Mutating a minibinder against an actinomycete phosphohistidine phosphatase

The binder covered a patch of phosphohistidine phosphatase from Actinomycetes in which helices displayed nonpolar side chains, a tyrosine, threonines and a glutamate, next to an aspartate-rich loop. The minibinder, 67 residues long, met this surface with its first and second helices.

Target sequence: MQESVGKAGDSMVRRLVVVRHSKAEAGGPSDHERALAPQGHADAEEAGRWLASRGIVPDAALVSDALRTRETWADLAGGAGWDLVPDFVAALYAAGPDAAMDLVRETDPDVATLVVLGHNPTVAYVAELLDDGDGDADATTDLITRGFPTSTLAVFAVDAPWADLAPGTGRLEAFHVGDG

Starting binder sequence: SDEDLGAMMETILKIAKKIKDREVFEAFIEMIKRLMQFLSEEEKERLKEFLEENGLEEYVRALFEDN

In silico complex, binder last:
């Protein structure tokens, strides 16, 4: 079976999963080092099982380097059975939406499925800006009415190279809130 | 940018055609207000004109009118 290798101008269908970290403790040694609450661990693990049940397996992941995002990744990967080592990115901790989009645009063109795991308000804005309006109706309603609570996953089909990611280039396929 | 505004306006039109529930409409208005924070005053005026041209008067009232 031929492996798909993305090149400029190819017909490769890419997938972006935008994730907000799961519920964290109210305090810690610092904001950056606030750990997940017990419910947050359970929610992230369930969210991982949900992604696996849909056959979503990432080739790469950009994860904020805060403790709560690192722990969310670990629980997602544990629930889904992934072995992938993510890129822990300090710049995502305080990125605005344009900066987060720039980080995604730098992704290796051969990556088919990318996870971006970060913080609100940035990840919510990224999902809202990416949405092309042609996606799944129930997912669209959920994004509009539920916003992006902790443990939210928004799954987008992206028909463009990562370098060309921009507002309106994502087709929303699914919306799920982890519920362990 | 102008391309980003165009994409946003087309998305708004597509979603607006699908909304039938008052609660969904109100939540969508709040989403649009958040996205408008990224627009210049000139871009907001273009958005208003786009909504008017597409018959989305309820959106114009909700986003641009005080009373």
């Amino acid at each position: 079976m031929q492996e798909s290798v993305g090149k400029a101008g190819d017909s490769m269908v890419r997938r972006l999963v935008v994730v907000r970290h799961s519920k964290a403790e109210a305090g810690g040694p610092s904001d950056h080092e606030r750990a997940l609450a017990p419910q947050g661990h359970a929610d992230a693990e369930e969210a991982g099982r949900w992604l696996a049940s849909r056959g979503i397996v990432p080739d790469a992941a950009l994860v904020s380097d805060a403790l709560r995002t690192r722990e969310t990744w670990a629980d997602l990967a544990g629930g889904a059975g992934w072995d992938l080592v993510p890129d822990f990115v300090a710049a995502l901790y305080a990125a605005g939406p344009d900066a987060a989009m720039d980080l995604v645009r730098e992704t290796d063109p051969d990556v088919a499925t990318l996870v971006v795991l970060g913080h609100n308000p940035t990840v919510a804005y990224v999902a809202e800006l990416l949405d092309d309006g042609d996606g799944d109706a129930d997912a669209t309603t959920d994004l509009i009415t539920r916003g992006f609570p902790t443990s939210t996953l928004a799954v987008f089909a992206v028909d463009a190279p990562w370098a060309d990611l921009a507002p309106g280039t994502g087709r929303l396929e699914a919306f799920h809130v982890g519920d362990g | 940018s102008d391309e980003d505004l165009g994409a946003m306006m087309e998305t708004i039109l597509k979603i607006a055609k699908k909304i039938k529930d008052r609660e969904v409409f109100e939540a969508f208005i709040e989403m649009i207000k958040r996205l408008m924070q990224f627009l210049s005053e000139e871009e907001k005026e273009r958005l208003k004109e786009f909504l008017e041209e597409n018959g989305l008067e309820e959106y114009v009232r909700a986003l641009f009118e005080d009373n």

All structures and binding outcomes described here were computed predictions, and none was measured. Each variant was made from the best design so far and compared with it. Mutations were always in the binder, and every residue numbered 97 or higher belongs to the target.

1. Val24Trp enlarged a helix 2 residue that rested against the target's Thr145. The modelled interface deteriorated sharply, and the starting design was kept. Trp24 reached Thr141 and Ile144 as well as Thr145, but the binder's Met31 lost contact with Leu143. The bulky indole may have made its new contacts at the expense of the fit farther along the helix.

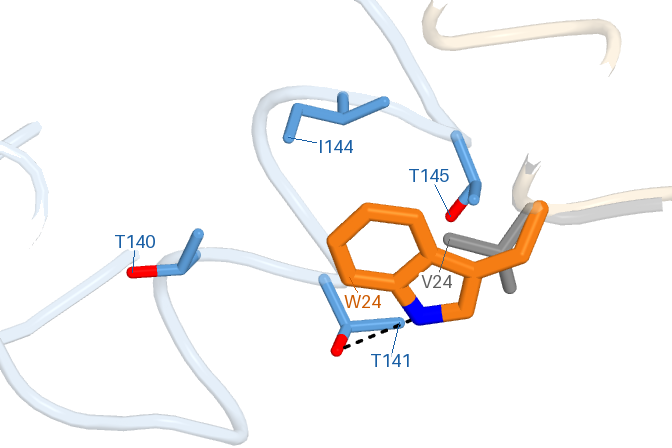
Val24Trp, with the old side chain in gray, the new one in orange, and target residues Thr140, Thr141, Ile144 and Thr145 in blue. Here and below, any dashes link polar atoms that lie close in one sampled model; the description keeps to bonds found in a majority of the models.

2. Leu13Val shortened a helix 1 side chain that had no consistent contact with the target. It was predicted to strengthen binding, and this variant became the best design so far. Val13 did not engage the target either, and the neighboring Lys14 lost its contact with the target's Gly133. The contacts did not explain the gain.

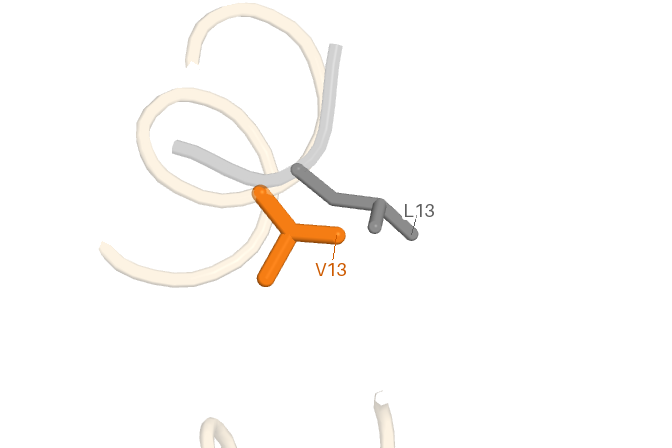
Leu13Val, with no target residue near enough to be drawn.

3. Ile15Arg+Ala27Ile altered both interface helices. Ile15 had lain against the target's Gly133 and Thr140, and Ala27 against Ile144 and Thr145. The pair was computed to be highly unfavorable and was discarded. The binder could no longer be placed reliably on the target. A charge replacing a nonpolar contact, or a branched chain crowding the space of a methyl group, could each have been responsible.

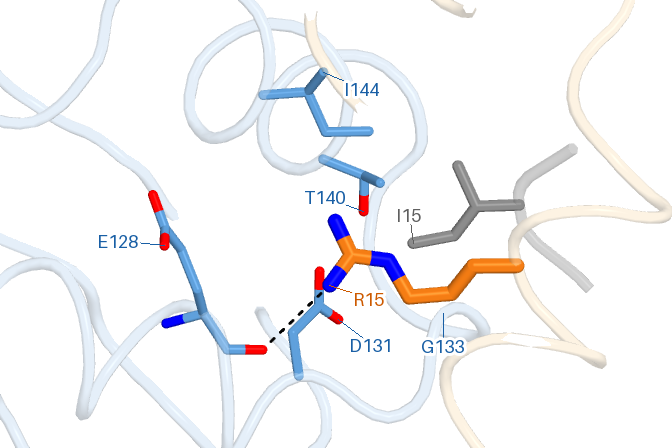
Ile15Arg, shown with target residues Glu128, Asp131, Gly133, Thr140 and Ile144.

4. Phe28Ile replaced the helix 2 aromatic ring that leaned on the target's Ile144. Predicted binding weakened greatly, so Phe28 stayed. No dependable arrangement of the complex emerged. Isoleucine is also hydrophobic, which suggested that the reach or flat shape of the ring mattered beyond its nonpolar character.

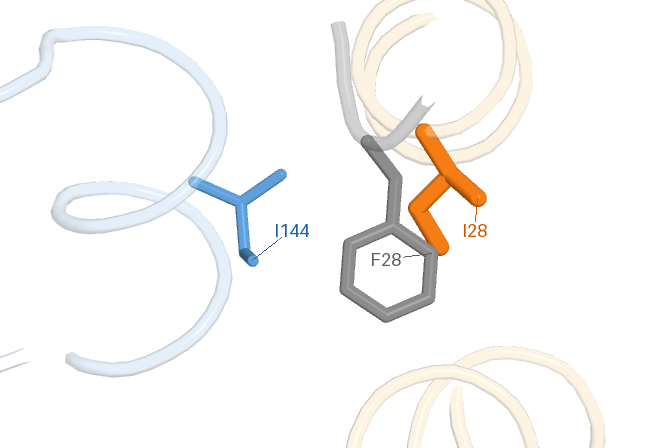
Phe28Ile beside the target's Ile144.

5. Phe28Tyr+Glu57Asp added a hydroxyl to the same ring next to Ile144 and shortened a helix 4 acid that had no lasting target contact. The modelled interface improved, and both mutations were carried forward with Leu13Val. Tyr28 kept the contact with Ile144, Asp57 remained unengaged, and the binder's Lys14 again touched Gly133. The ring probably preserved the packing, but the gain could not be assigned to either mutation alone.

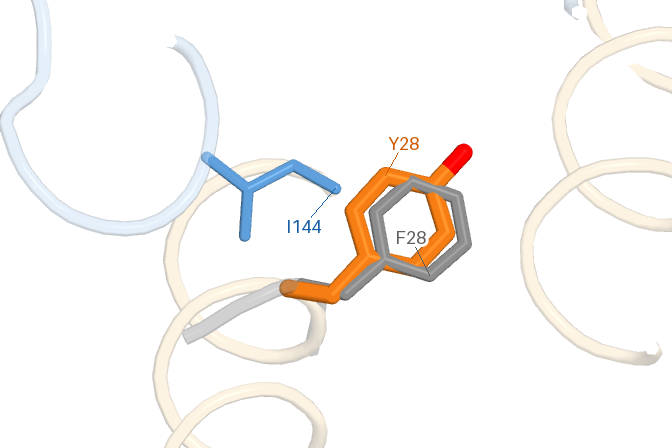
Phe28Tyr beside the target's Ile144.

6. Val24Lys+Met31Arg put positive charges on helix 2, where Val24 had touched the target's Thr145 and Met31 had lain across Glu128, Leu143 and Ile144. The combination was predicted to weaken binding and was dropped. Lys24 only grazed Thr141, Ile144 and Thr145. Arg31 stayed against Glu128 and formed a salt bridge with Asp131 but left Leu143 and Ile144, while the binder's Ile15 lost Thr140. The new ion pair apparently did not repay the lost packing.

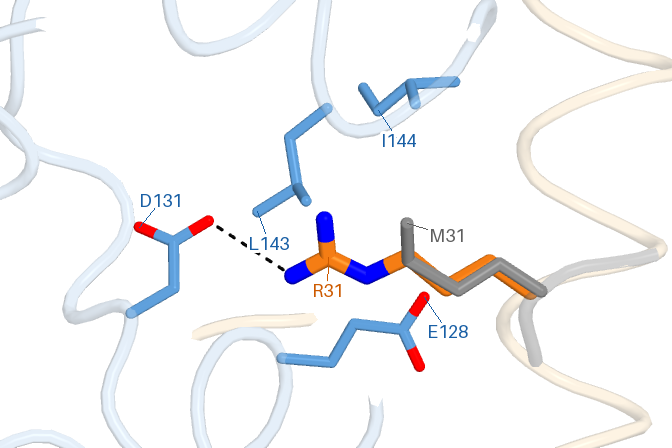
Met31Arg, shown with target residues Glu128, Asp131, Leu143 and Ile144.

7. Asp4Ser removed a charge near the start of helix 1, where the aspartate touched the target's Pro167. Predicted binding was essentially unchanged, and Asp4 was retained. Ser4 made the same contact, so this interaction with the proline ring seemed not to depend on a carboxylate.

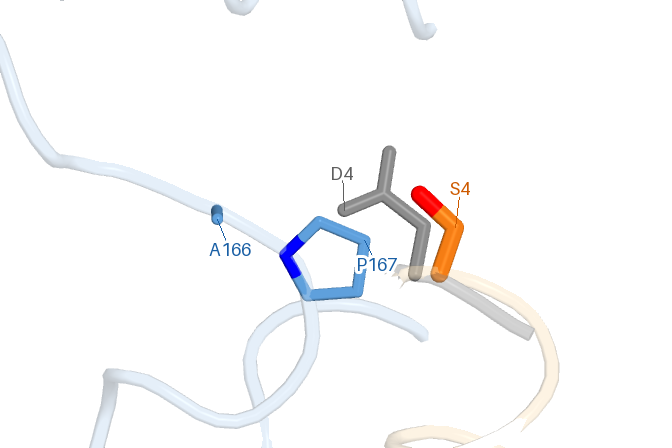
Asp4Ser near the target's Ala166 and Pro167.

8. Thr11Arg lengthened a helix 1 residue that hydrogen-bonded to the backbone of the target's Asp131 and sat against Asp132. The mutation was computed to be unfavorable and was not kept. Arg11 preserved those interactions, added a hydrogen bond to the Leu129 backbone, and pressed against Leu129 and Asp131. The binder's Leu35, however, lost a contact with Tyr125. Accommodating the large guanidinium group may have disturbed the seating of helix 2.

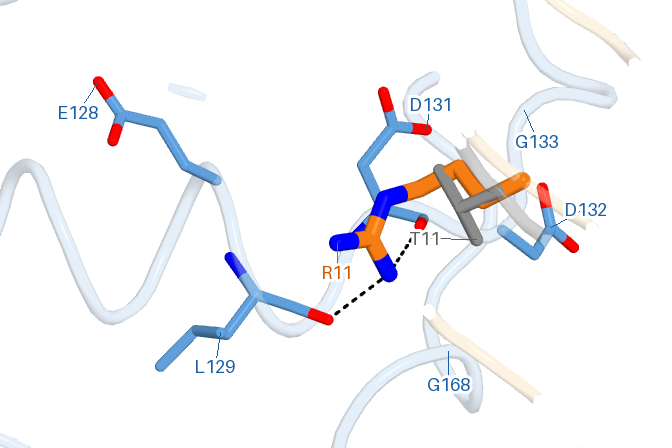
Thr11Arg, shown with target residues including Leu129, Asp131 and Asp132.

9. Met31Arg, this time alone, replaced the methionine that spanned the target's Glu128, Leu143 and Ile144. The modelled interface neither improved nor deteriorated appreciably, and Met31 stayed. Arg31 gave up Leu143 and Ile144 but formed a salt bridge with Glu128, and the binder's Val24 picked up Ile144. These changes plausibly offset one another. The comparison also implicated Val24Lys in the decline of variant 6, at least when Arg31 was present.

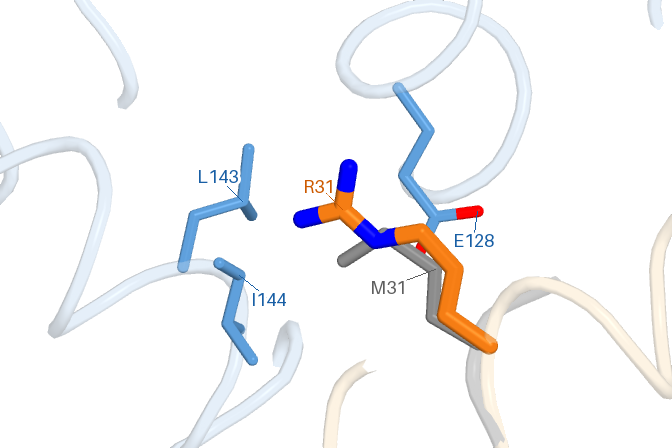
Met31Arg, shown with target residues Glu128, Leu143 and Ile144.

10. Thr11Lys+Gln37Ile changed the threonine that met the target's Asp131 and Asp132, together with a helix 2 glutamine that merely brushed Tyr125. The pair was computed to be roughly neutral and was not adopted. Lys11 hydrogen-bonded to the backbones of Glu128 and Asp131 and still touched Asp132, while Ile37 remained marginal. Lysine, with a smaller tip than arginine, may have donated hydrogen bonds here without disturbing nearby packing.

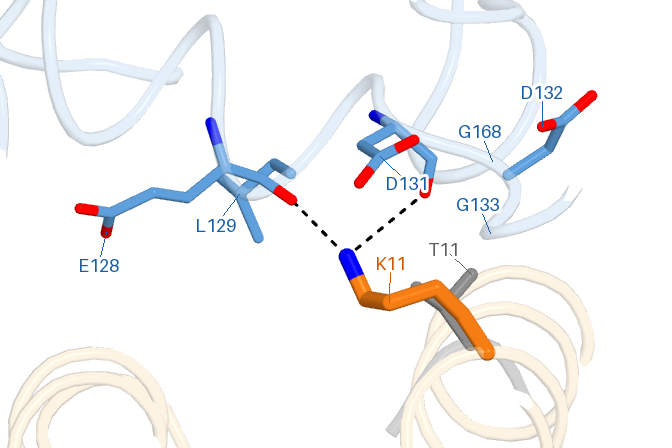
Thr11Lys, shown with target residues including Glu128, Asp131 and Asp132.

11. Tyr28Phe+Met31Gln removed the hydroxyl from the ring on the target's Ile144 and put an amide in place of the methionine touching Glu128, Leu143 and Ile144. Predicted binding held about level, leaving the best design so far unchanged. Phe28 still met Ile144, whereas Gln31 contacted only Glu128. Unless the mutations compensated for each other, neither the hydroxyl nor the nonpolar contacts of methionine were essential.

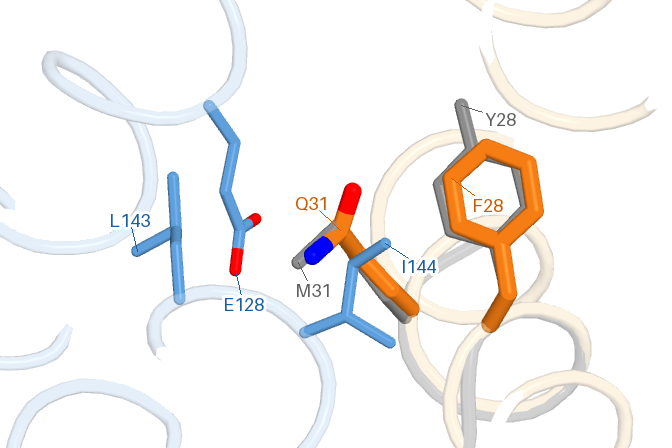
Tyr28Phe+Met31Gln, shown with target residues Glu128, Leu143 and Ile144.

12. Lys14Met+Phe38Gln changed a residue on each interface helix. Lys14 had hydrogen-bonded to the backbone of the target's Asp132, lain along Gly133 and Asp134, and formed a salt bridge with Asp134, while Phe38 had covered Pro97 and Tyr125. The variant was predicted to weaken binding severely and was set aside. Its position on the target became uncertain. Losing the charge that complemented the acidic loop, the ring that suited proline and tyrosine, or both could have accounted for this.

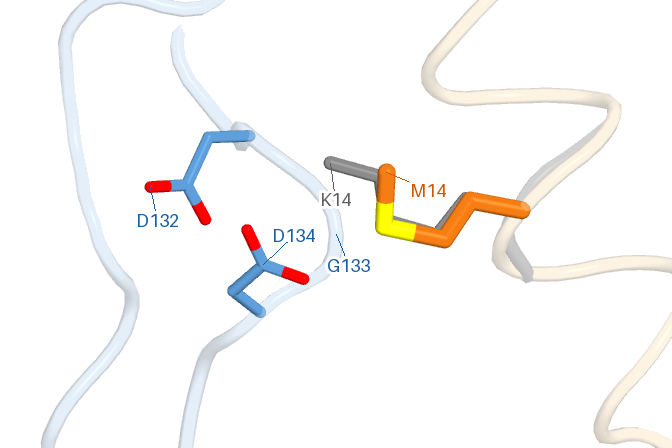
Lys14Met, with the variant superimposed on the earlier design's pose, beside target residues Asp132, Gly133 and Asp134.

13. Arg34Val replaced a helix 2 arginine that lay against the target's Tyr125, hydrogen-bonded to it through its own backbone, and formed a salt bridge with Glu128. The modelled interface deteriorated markedly, and Arg34 was kept. Val34 had no persistent target contact, and the binder's Leu35 lost Leu129, although Thr11 gained packing against Asp131. Valine presumably lacked both the length to cover the tyrosine and the charge to pair with the glutamate.

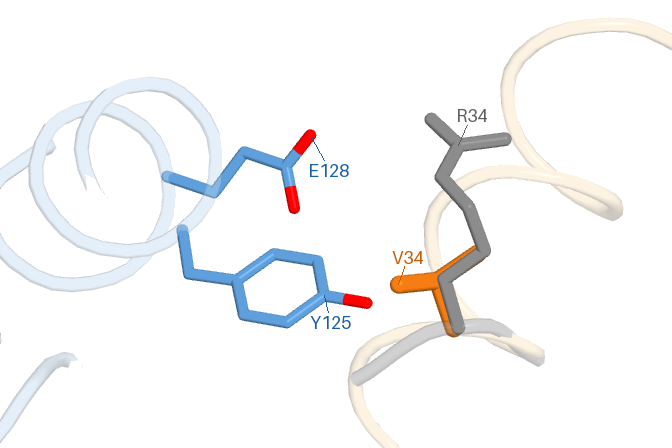
Arg34Val near the target's Tyr125 and Glu128.

14. Lys18Glu+Arg34Leu reversed the charge of a helix 1 lysine that hydrogen-bonded to the backbone of the target's Gly133, and again replaced the arginine engaging Tyr125 and Glu128. This was computed to be strongly unfavorable and was not carried forward. The prediction settled on no trustworthy placement. Removing positive charges and adding a negative one probably suited the acidic surface poorly, though the share of each mutation was unresolved.

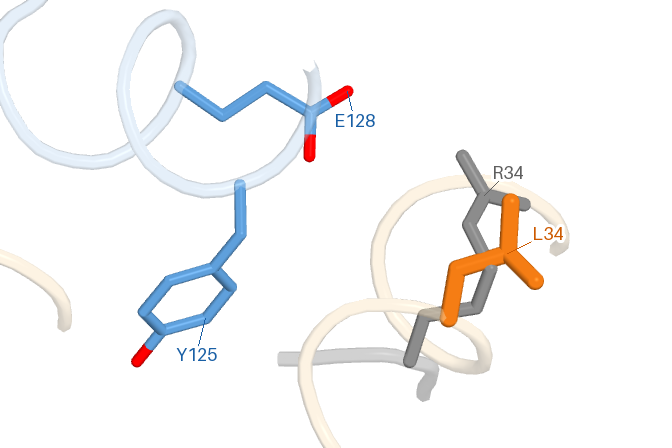
Arg34Leu, shown with the target's Tyr125 and Glu128.

15. Ala7Val+Tyr28Phe enlarged a helix 1 alanine that sat against the target's Pro167 and took the hydroxyl off the ring on Ile144. A large weakening of binding was predicted, and neither mutation was kept. Val7 only skimmed Pro167 and Gly168, while Phe28 held its contact. The binder's Thr11 lost its hydrogen bond to Asp131, and Ile15 lost Thr140. Because Tyr28Phe had been tolerated in variant 11, valine displacing helix 1 was the likelier cause, although it was not tested alone.

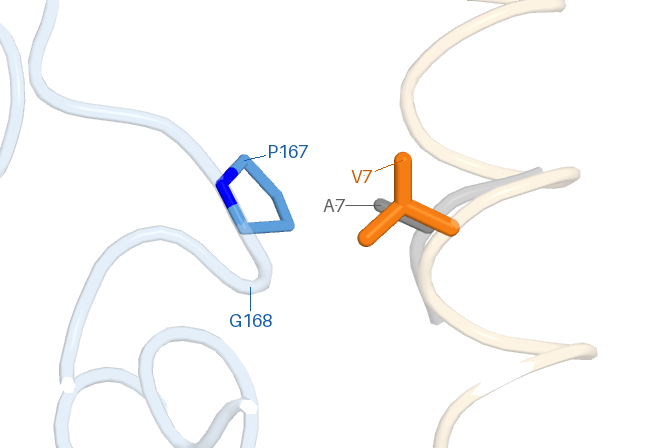
Ala7Val near the target's Pro167 and Gly168.

16. Met31Phe+Phe38Arg placed a ring where methionine met the target's Glu128, Leu143 and Ile144, and a charge where phenylalanine met Pro97 and Tyr125. The modelled interface deteriorated greatly, and the variant was discarded. Phe31 kept the methionine's partners. Arg38 touched Tyr125 and formed a salt bridge with Glu128 but left Pro97. Elsewhere Lys18 gained a salt bridge with Asp134, yet Val24 lost Thr145, Ala27 lost Ile144, and Arg34 no longer lay against Tyr125. Either mutation might have unseated helix 2.

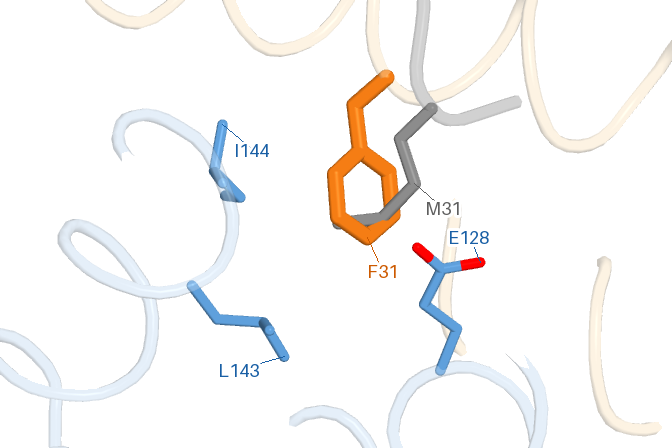
Met31Phe, shown with target residues Glu128, Leu143 and Ile144.

17. Val13Leu+Met31Gln restored leucine at a position without regular target contact and again replaced the methionine on Glu128, Leu143 and Ile144. The computed effect was about neutral, so the best design so far stood. Leu13 remained unengaged, Gln31 touched only Glu128, and the binder's Gln37 gained a hydrogen bond to Tyr125. As in variant 11, position 31 appeared to accept a flexible polar side chain. The contacts did not reveal why undoing Leu13Val carried no evident cost here.

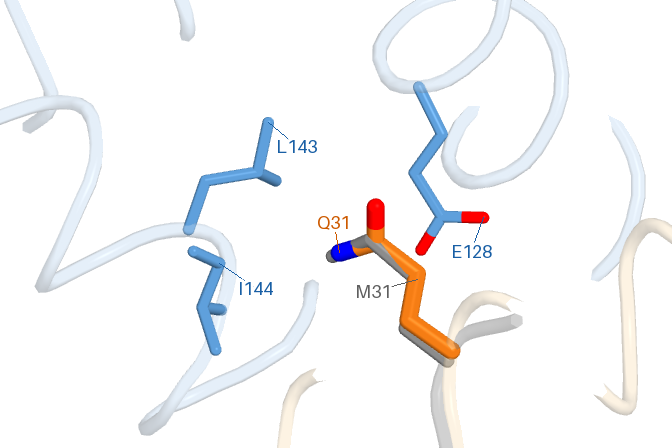
Met31Gln, shown with target residues Glu128, Leu143 and Ile144.

The best design overall was variant 5, which carried Leu13Val+Phe28Tyr+Glu57Asp. It was computed to be far more favorable than the starting design, and its interface was predicted with confidence.

Final binder sequence: SDEDLGAMMETIVKIAKKIKDREVFEAYIEMIKRLMQFLSEEEKERLKEFLEENGLDEYVRALFEDN

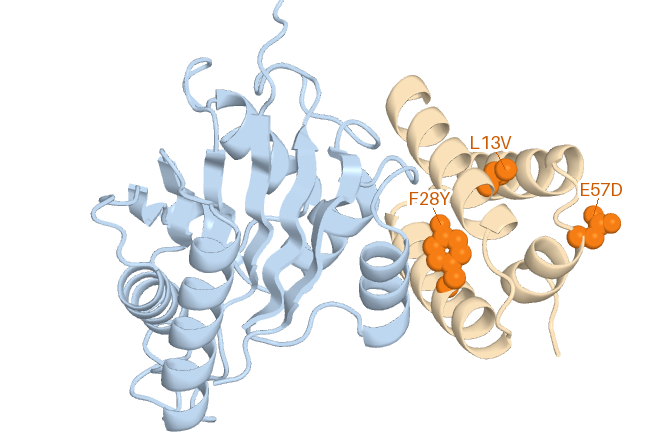
The whole final complex, with the target in pale blue, the binder in pale orange, and the side chains that differ from the start as orange spheres.

Taken together, the predictions favored a binder that met the target's acidic loop with hydrogen-bond donors and positive charge from helix 1, supplied by Thr11, Lys14 and Lys18. Position 11 accepted lysine in a paired variant but fared worse with arginine. On helix 2, single mutations gave the clearest support for an arginine at position 34, engaging the target's Tyr125 and Glu128, an aromatic ring at position 28 against Ile144, and a compact nonpolar residue at position 24 against Thr145. Paired mutations suggested, less directly, keeping alanine at positions 7 and 27, isoleucine at 15, the lysines at 14 and 18, and phenylalanine at 38 over Pro97 and Tyr125.

Binder positions 4, 31 and 37 tolerated some substitutions without predicted benefit, while Val13 and Asp57 belonged to the favored design despite having no stable contact with the target. The predictions disfavored variants that added bulk where small residues sat close to the target, removed the positive charges facing its acids, or gained hydrogen bonds and salt bridges at the cost of packing elsewhere along the helices.